The starting design is a 112-residue nanobody that finds no well-defined way to sit on its target, the ribosome assembly RNA-binding protein YhbY from Spirochaetota.

Target: METLKASDKKKLKQISHGMQPVIMLGKNGLTDALIKALKIELENHEVVKVRFQKFQDEKNDMIEGLASMTESTIIKIIGNVAVLYKKSSDPEKNIL

Starting design: EVQLVESGGGLVQAGGSLRLSCVASGITLDSRFHAWYRQPPGNERDWVATIGKRLIYYADSVKGRFTVSRDNAKNTLYLQMNSLEPEDTATYYCWDTLERIWGQGTLVTVSS

Folding the sequences together gives this model.
């Protein structure tokens, strides 16, 4: 749909800097429960940090899978943390 | 120009099978993450399945009934749908995660 501008990505990276990961990818991988939780967090907060504690060799594939499953955009990947963004359907929650 | 074109939809009785195709142009499907989504009449678009480089994921509602695959020689993504149920009735869309583009959709109607 919409492509994020470079300035928007920079703003999102800045917003994410002080955030704590609220979604943890554990030994069970990408489960429906995890995806549902991530969708809720994206709808409520638009920017979500996901920490990966397993599957280090598959990390990039798992991150791309998460984006695909939630229709979200990968903003940043550093170490075992990925930052995802999706515009909320609730205008009161929009941060851009 | 990047395009995704879905086909293979139609009317089928419950318990039946259909195979959907998504032909890509302007991009190469291999090694990329692609998804099938569906939009039931009057409802929001819902995730169905995702295929990436090594990993394939399915929504719980379709596990064991649907299979996604890719034919790199034809630059085509497939969704094999078996044991169809009336709740599978929807317009099915192909989605490219990186380009963030959708196809036109193909309608699947499952009658009881």
């Amino acid at each position: 749909m919409e492509t994020l501008k470079a300035s928007d990505k920079k703003k999102l990276k800045q917003i994410s800097h002080g955030m704590q990961p609220v979604i943890m990818l554990g030994k069970n991988g990408l489960t429906d429960a995890l995806i549902k939780a991530l969708k809720i967090e994206l709808e409520n907060h638009e920017v979500v940090k996901v920490r990966f504690q397993k599957f280090q060799d598959e990390k990039n594939d798992m991150i791309e899978g998460l984006a695909s499953m939630t229709e979200s955009t990968i903003i940043k990947i550093i170490g075992n943390v990925a930052v995802l963004y999706k515009k909320s359907s609730d205008p009161e929650k929009n941060i851009l | 120009e990047v395009q995704l074109v879905e086909s293979g939809g139609g009317l089928v009785q419950a318990g039946g099978s259909l195979r959907l195709s998504c032909v890509a142009s302007g991009i190469t499907l291999d090694s990329r993450f692609h998804a099938w989504y569906r939009q039931p009449p009057g409802n929001e678009r819902d995730w169905v399945a995702t295929i990436g480089k090594r990993l394939i994921y399915y929504a719980d509602s379709v596990k064991g009934r649907f299979t996604v695959s890719r034919d790199n020689a034809k630059n085509t993504l497939y969704l094999q749908m078996n044991s169809l149920e009336p709740e599978d009735t929807a317009t099915y869309y192909c989605w490219d995660t990186l380009e963030r583009i959708w196809g036109q959709g193909t309608l699947v109607t499952v009658s009881s």

All structures and effects on binding described here are computed predictions, not laboratory measurements. Residues are numbered sequentially along each chain, without an antibody numbering scheme. CDR1, CDR2 and CDR3 are the binder's variable loops, and the framework is the scaffold that carries them. Each round starts from the best design so far and is judged against it.

Problem 1. Is the L55R+Y57W+R100Q variant predicted to retain less affinity for the target than the starting design?

Solution. No, it is predicted to hold more, and all three changes carry forward. The binder now has a defined pose. In CDR2, Arg55 forms a salt bridge with target Glu58, which leucine could not do, and the broad ring of Trp57 rests against target Leu30, Gly65 and Met69. In CDR3, Gln100 hydrogen-bonds to the target's Thr73 and Ser72 backbone. Each contact makes chemical sense, but the changes arrive together, so none can take the credit alone.

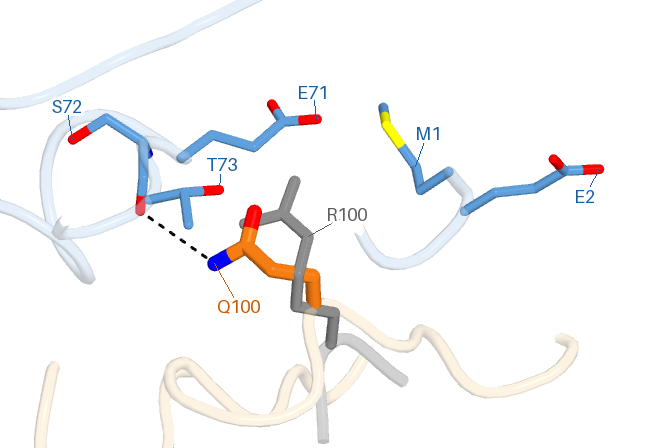
R100Q is shown with the old side chain in gray, the new one in orange, and target Met1, Glu2, Glu71, Ser72 and Thr73 in blue. Each close-up shows one of several predicted models, with close polar atoms joined by dashes; the text counts only contacts that most of the models share.

Problem 2. Does R55Y weaken or strengthen the binder's predicted association with the target?

Solution. It does neither to any clear degree, so Arg55 stays. Tyrosine replaces the salt bridge to target Glu58 with a hydrogen bond and lies against target Glu58, Asp61 and Met62. The added packing may make up for the lost charge pairing.

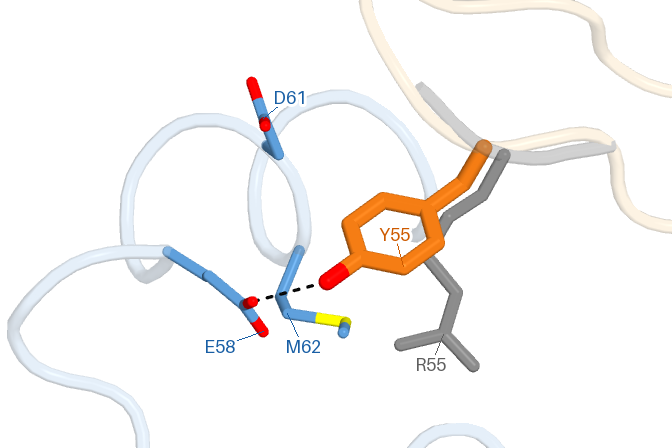
R55Y is shown with target Glu58, Asp61 and Met62.

Problem 3. True or false: relative to the best design so far, F33N+T50Q+W57L is predicted to favor binding.

Solution. False; it is predicted to disfavor binding strongly and is dropped. Before the changes, Phe33 in CDR1 covers Asp61, Glu64 and Gly65 on a target helix, Thr50 in CDR2 hydrogen-bonds to target Ser68, and binder Trp57 spans target Leu30, Gly65 and Met69. Afterward the binder cannot be placed reliably. Losing two aromatic rings plausibly removes much of the surface that fits this helix, though the longer Gln50 may also contribute.

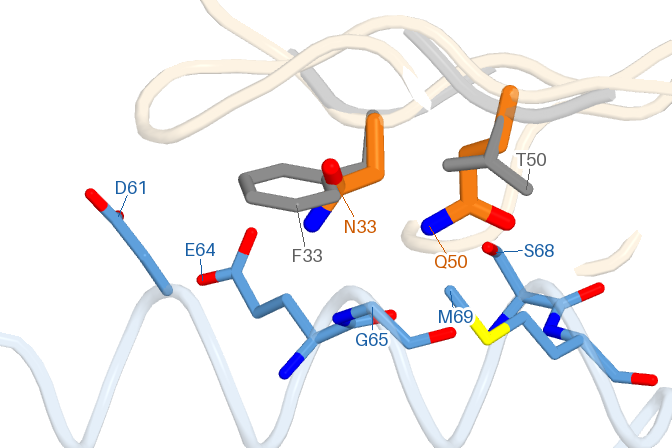
F33N+T50Q is shown on the earlier design's pose, with target Asp61, Glu64, Gly65, Ser68 and Met69.

Problem 4. Assess whether the K53R variant is likely to gain or lose affinity for the target.

Solution. It is predicted to gain affinity, and the change is kept. Lys53 in CDR2 only grazes target Asp61, whereas Arg53 forms salt bridges with both Asp61 and Glu64. The charge is unchanged, so the benefit probably comes from arginine's longer reach and its broad guanidinium group, which can engage two acidic side chains a helical turn apart.

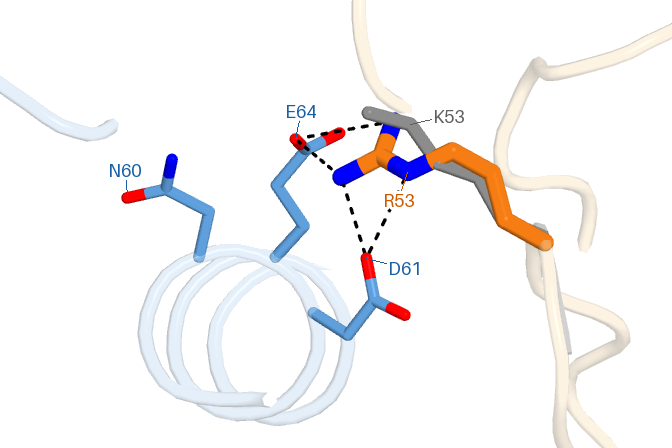
K53R is shown with target Asn60, Asp61 and Glu64.

Problem 5. Is F33Y+A35P+R55L expected to retain less affinity than the best design so far?

Solution. Yes, it is expected to retain far less and is set aside. Binder Tyr33 gains a hydrogen bond to target Asp61 but no longer covers Gly65. Binder Leu55 leans on Asp61 and gives up the salt bridge to target Glu58. Pro35 in CDR1, like alanine, scarcely meets target Ser68, although proline may strain the backbone.

The whole binder shifts. It picks up contacts with target Met1 and Thr3, but framework Tyr37 loses its hydrogen bonds to the backbone of target Met69 and Glu71, and binder Arg45 loses its salt bridge to Glu71.

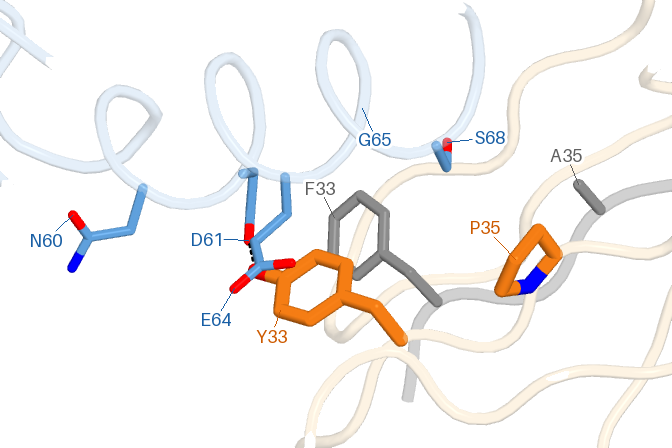
F33Y+A35P is shown with target Asn60, Asp61, Glu64, Gly65 and Ser68.

Problem 6. Does F33K weaken or strengthen the modelled association?

Solution. It greatly weakens the modelled association, so Phe33 stays. A lysine might seem suited to target Asp61 and Glu64, yet this single change leaves the binder without a settled pose. The likely need here is shape: target Gly65 has no side chain, leaving a flat stretch of helix that a ring covers better than a flexible, charged chain.

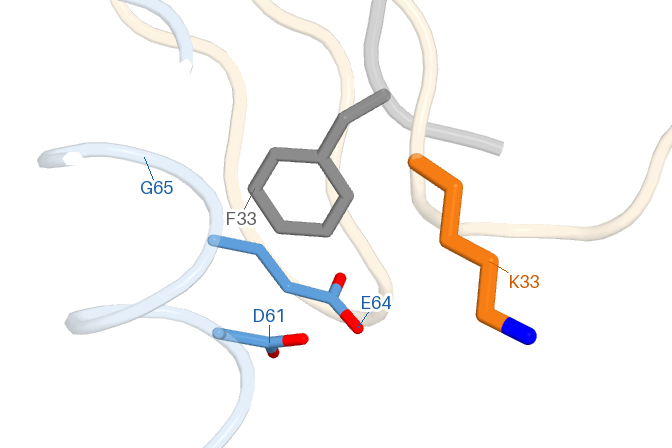
F33K is shown with target Asp61, Glu64 and Gly65.

Problem 7. True or false: F33I+W57Q is expected to favor binding relative to the best design so far.

Solution. False; predicted binding is much poorer, and neither change is kept. Both binder rings that meet target Gly65 are gone, and no dependable pose remains. Isoleucine is hydrophobic but lacks phenylalanine's flat face, while polar glutamine seems a poor substitute for tryptophan beside target Leu30 and Met69.

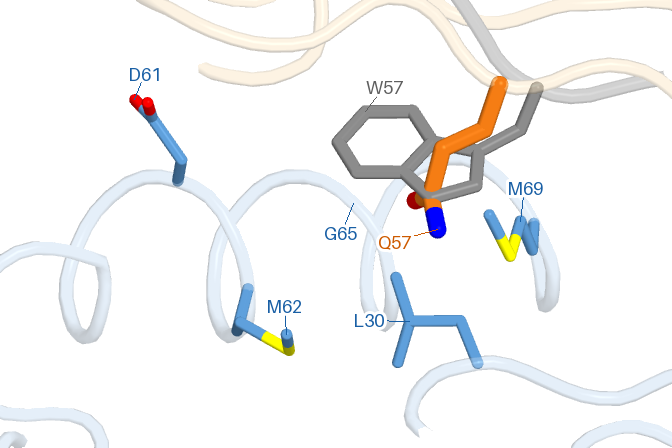
W57Q is shown with target Leu30, Asp61, Met62, Gly65 and Met69.

Problem 8. Assess whether T50Y+W57V is likely to gain or lose affinity.

Solution. It is predicted to lose a great deal and is discarded. Binder Thr50, hydrogen-bonded to target Ser68, becomes bulky, while binder Trp57, against target Leu30, Gly65 and Met69, becomes small. The binder's placement turns uncertain, suggesting that a ring at position 50 cannot stand in for one at 57.

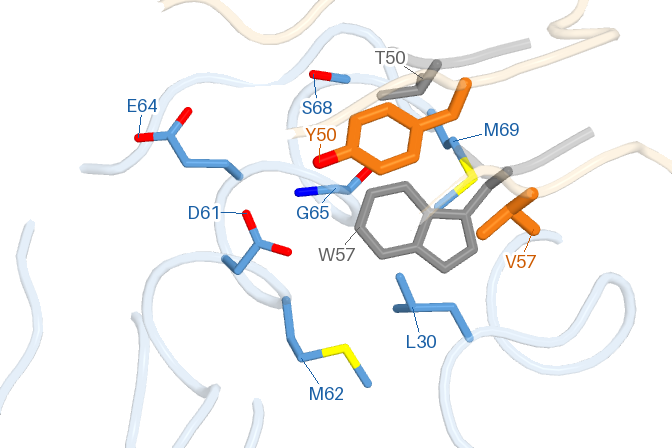
T50Y+W57V is shown with target Leu30, Asp61, Met62, Glu64, Gly65, Ser68 and Met69.

Problem 9. Does A59V+E99L retain less predicted affinity than the best design so far?

Solution. No, its predicted affinity is higher, and both changes carry forward. Neither original residue has a lasting contact with the target. Now Val59 in CDR2 brushes target Asp32, and Leu99 in CDR3 brushes target Thr3. Such faint contacts do not explain the gain. Removing a negative charge from a binder that faces an acidic surface may help, but that is conjecture.

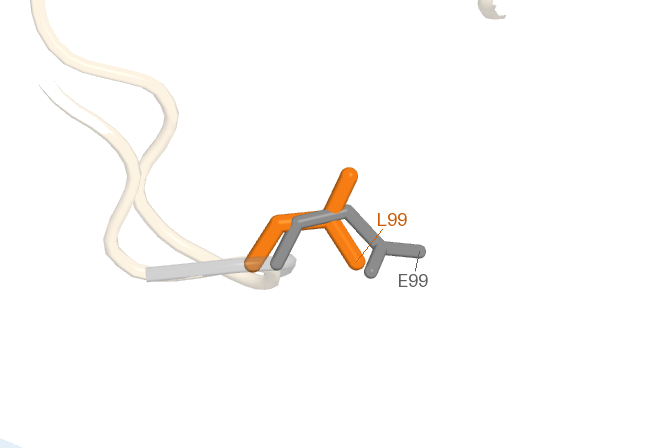
E99L is shown, with no target residue near enough to draw.

Problem 10. Does A35S+T50Y weaken or strengthen the computed association?

Solution. It sharply weakens the computed association and is dropped. Binder Ser35 makes a hydrogen bond to target Ser68, which alanine hardly reaches. Binder Tyr50 gives up threonine's bond to Ser68, bonds to the backbone of target Asp61 and spreads across Glu64, Gly65, Ser68 and Met69. The backbone of binder residues 53 to 55 also bonds to Asp61.

However, binder Phe33 loses its packing against target Asp61 and Gly65, and binder Arg53 loses its salt bridge to Asp61. The new contacts appear to displace more valuable ones.

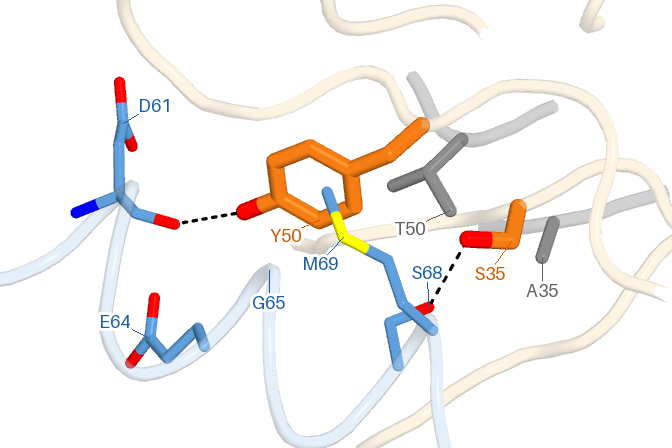
A35S+T50Y is shown with target Asp61, Glu64, Gly65, Ser68 and Met69.

Problem 11. True or false: relative to the best design so far, W57I+Y58R+T97M is predicted to favor binding.

Solution. False; it is predicted to disfavor binding heavily and is not kept. Beforehand, Thr97 in CDR3 nestles against target Ala67 and Ser68 and hydrogen-bonds to the serine, while binder Tyr58 only skims target Asp32. Methionine lacks threonine's hydroxyl, and isoleucine offers less surface than binder Trp57 to target Leu30 and Met69. No clear pose emerges, so the cause cannot be narrowed down.

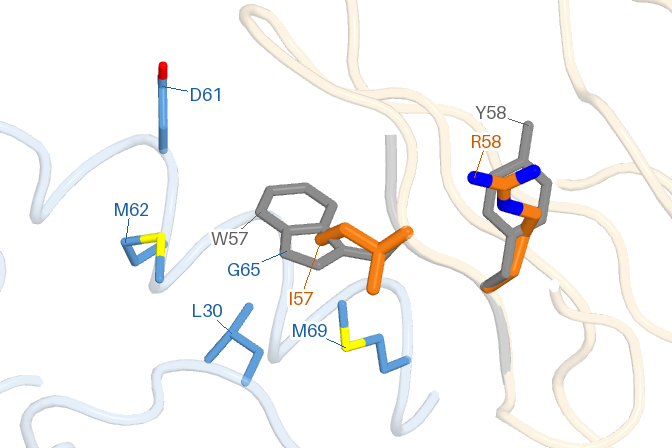
W57I+Y58R is shown on the earlier design's pose, with target Leu30, Asp61, Met62, Gly65 and Met69.

Problem 12. Assess whether T50I+R53P is likely to gain or lose affinity.

Solution. A large loss is predicted, and both changes are dropped. Binder Ile50 fits against target Ser68 and Met69 but cannot make threonine's hydrogen bond. Binder Pro53 makes no persistent contact, forfeiting the salt bridges to target Asp61 and Glu64. In the framework, Tyr37 loses its bond to the target's Met69 backbone, and Asp60 lets go of target Asp32. A new salt bridge from binder Asp46 to target Lys39 apparently cannot compensate.

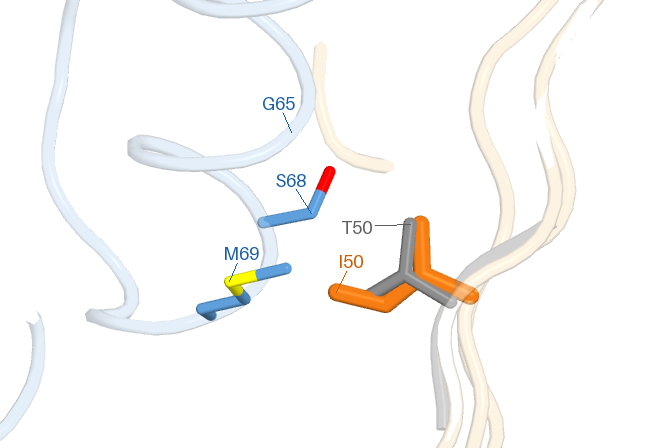
T50I is shown with target Gly65, Ser68 and Met69.

Problem 13. Is D30R+H34L expected to retain less affinity than the best design so far?

Solution. No, it is expected to hold more, and both CDR1 changes are kept. The contacts do not show why: binder position 30 has no consistent target partner before or after, and position 34 remains at the fringe of target Ser68. A more positive charge may suit the acidic site, or leucine may steady the loop next to binder Phe33.

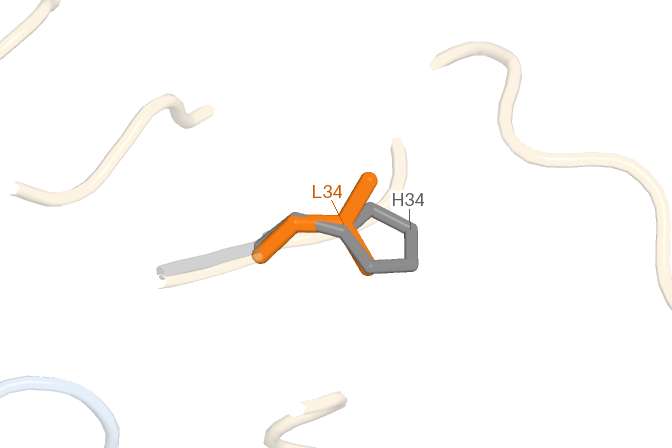
H34L is shown, with no target residue close enough to include.

Problem 14. Does R55Q+T97I weaken or strengthen the predicted association?

Solution. It weakens the predicted association severely and is set aside. Binder Gln55 loses the salt bridge to target Glu58 and merely grazes Met62. Binder Ile97 still meets target Ser68 but loses the hydrogen bond and the packing against Ala67. Framework contacts with target Met69, Ile35 and Asp32 also go. Round 2 suggests that position 55 can do without a charge when other contacts replace it, and glutamine supplies almost none.

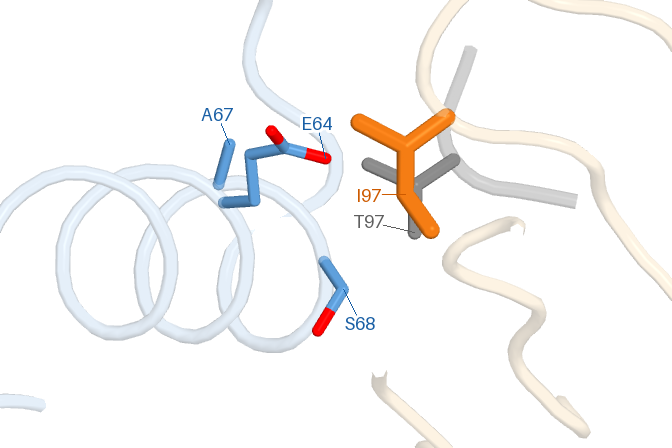
T97I is shown with target Glu64, Ala67 and Ser68.

Problem 15. True or false: L34F+W57F is expected to favor binding relative to the best design so far.

Solution. False; computed binding is far poorer, and neither change stays. Binder Phe57 keeps tryptophan's contacts with target Leu30 and Met69 but misses Gly65, and binder Phe34 loses leucine's faint touch on target Ser68. Framework Tyr37 and Trp47 also lose contacts. A smaller aromatic ring may be insufficient at position 57, though extra bulk at 34 could share the blame.

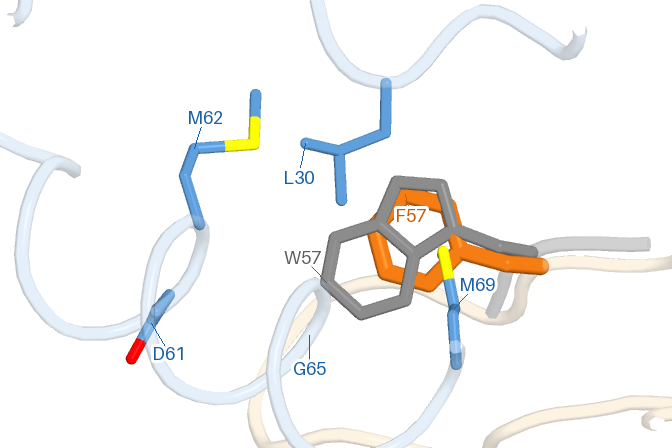
W57F is shown with target Leu30, Asp61, Met62, Gly65 and Met69.

Problem 16. Assess whether T97F+L98A is likely to gain or lose affinity.

Solution. It is predicted to lose much of its affinity and is discarded. The binder no longer adopts a convincing pose. Its Leu98 has no regular target contact, so suspicion falls on replacing Thr97, which fits against target Ala67 and Ser68, with a large ring lacking a hydroxyl. Leu98 could still matter by supporting CDR3.

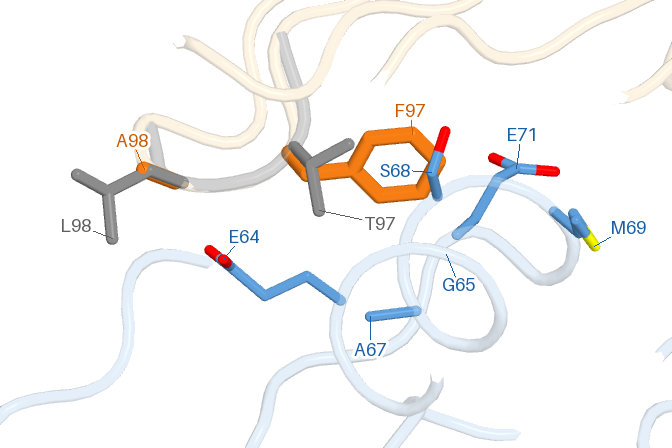
T97F+L98A is shown on the earlier design's pose, with target Glu64, Gly65, Ala67, Ser68, Met69 and Glu71.

Problem 17. Does F33G+T50Q+R55S retain less predicted affinity than the best design so far?

Solution. Yes, it is predicted to retain far less and is dropped. The binder gives up the ring over target Gly65, the threonine bonded to target Ser68 and the arginine paired with target Glu58. Its pose becomes unresolved, plausibly because several anchors are disturbed at once.

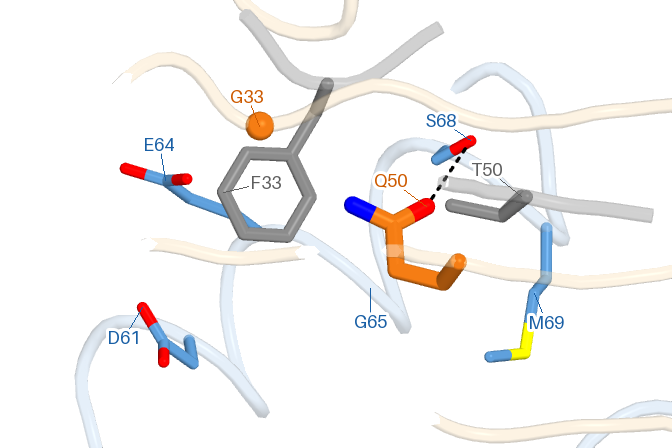
F33G+T50Q is shown with target Asp61, Glu64, Gly65, Ser68 and Met69.

Problem 18. Does W57V weaken or strengthen the modelled association?

Solution. It greatly weakens the modelled association, so Trp57 stays. This change alone is enough to leave the binder without a reliable placement. Valine is hydrophobic but probably too short to span target Leu30, Gly65 and Met69 as tryptophan does. It may therefore also account for the loss in round 8.

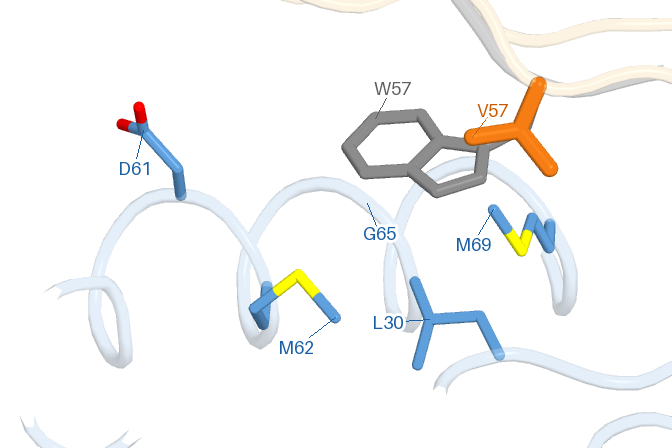
W57V is shown on the earlier design's pose, with target Leu30, Asp61, Met62, Gly65 and Met69.

The best design overall comes from round 13 and carries D30R+H34L+K53R+L55R+Y57W+A59V+E99L+R100Q. It is predicted to bind far better than the start, with a well-defined interface.

Final design: EVQLVESGGGLVQAGGSLRLSCVASGITLRSRFLAWYRQPPGNERDWVATIGRRRIWYVDSVKGRFTVSRDNAKNTLYLQMNSLEPEDTATYYCWDTLLQIWGQGTLVTVSS

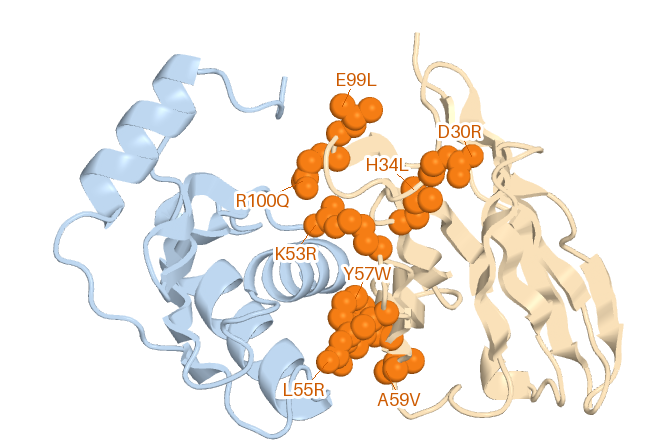
The final complex is shown with the target in pale blue, the binder in pale orange and the side chains that differ from the start as orange spheres.

For this target, the predictions favor a binder that lays aromatic rings over the helix around target Gly65. Binder Phe33 covers the side with Asp61 and Glu64, and binder Trp57 reaches across to Leu30 and Met69. These two positions have the firmest support, since a single replacement at either is enough to lose the pose.

Beside target Ser68, the predictions favor small side chains with a hydroxyl, namely binder Thr50 and Thr97. Every variant that replaces either fares far worse, though always alongside other changes. At the acidic patch formed by target Glu58, Asp61 and Glu64, they favor long, positive side chains: binder Arg53, Arg54 and Arg55 all form salt bridges there. Arginine does better than lysine at 53, while tyrosine serves about as well as arginine at 55.

The rest of the modelled interface draws on both framework and CDR3. Binder Tyr37 hydrogen-bonds to the target backbone at Ser68, Met69 and Glu71, and binder Gln100 does so at Ser72. Binder Trp47 rests on target Ile35 and Met69, binder Trp95 and Trp102 lie against target Glu71, and binder Asp60 makes a backbone hydrogen bond to target Asp32 despite their like charges.

The predictions argue against giving up the rings at binder positions 33 and 57, enlarging the threonines, or adding contacts that displace established ones. Once that core is in place, they favor refining its edges, where both retained pairs of changes remove an acidic residue and add a hydrophobic one.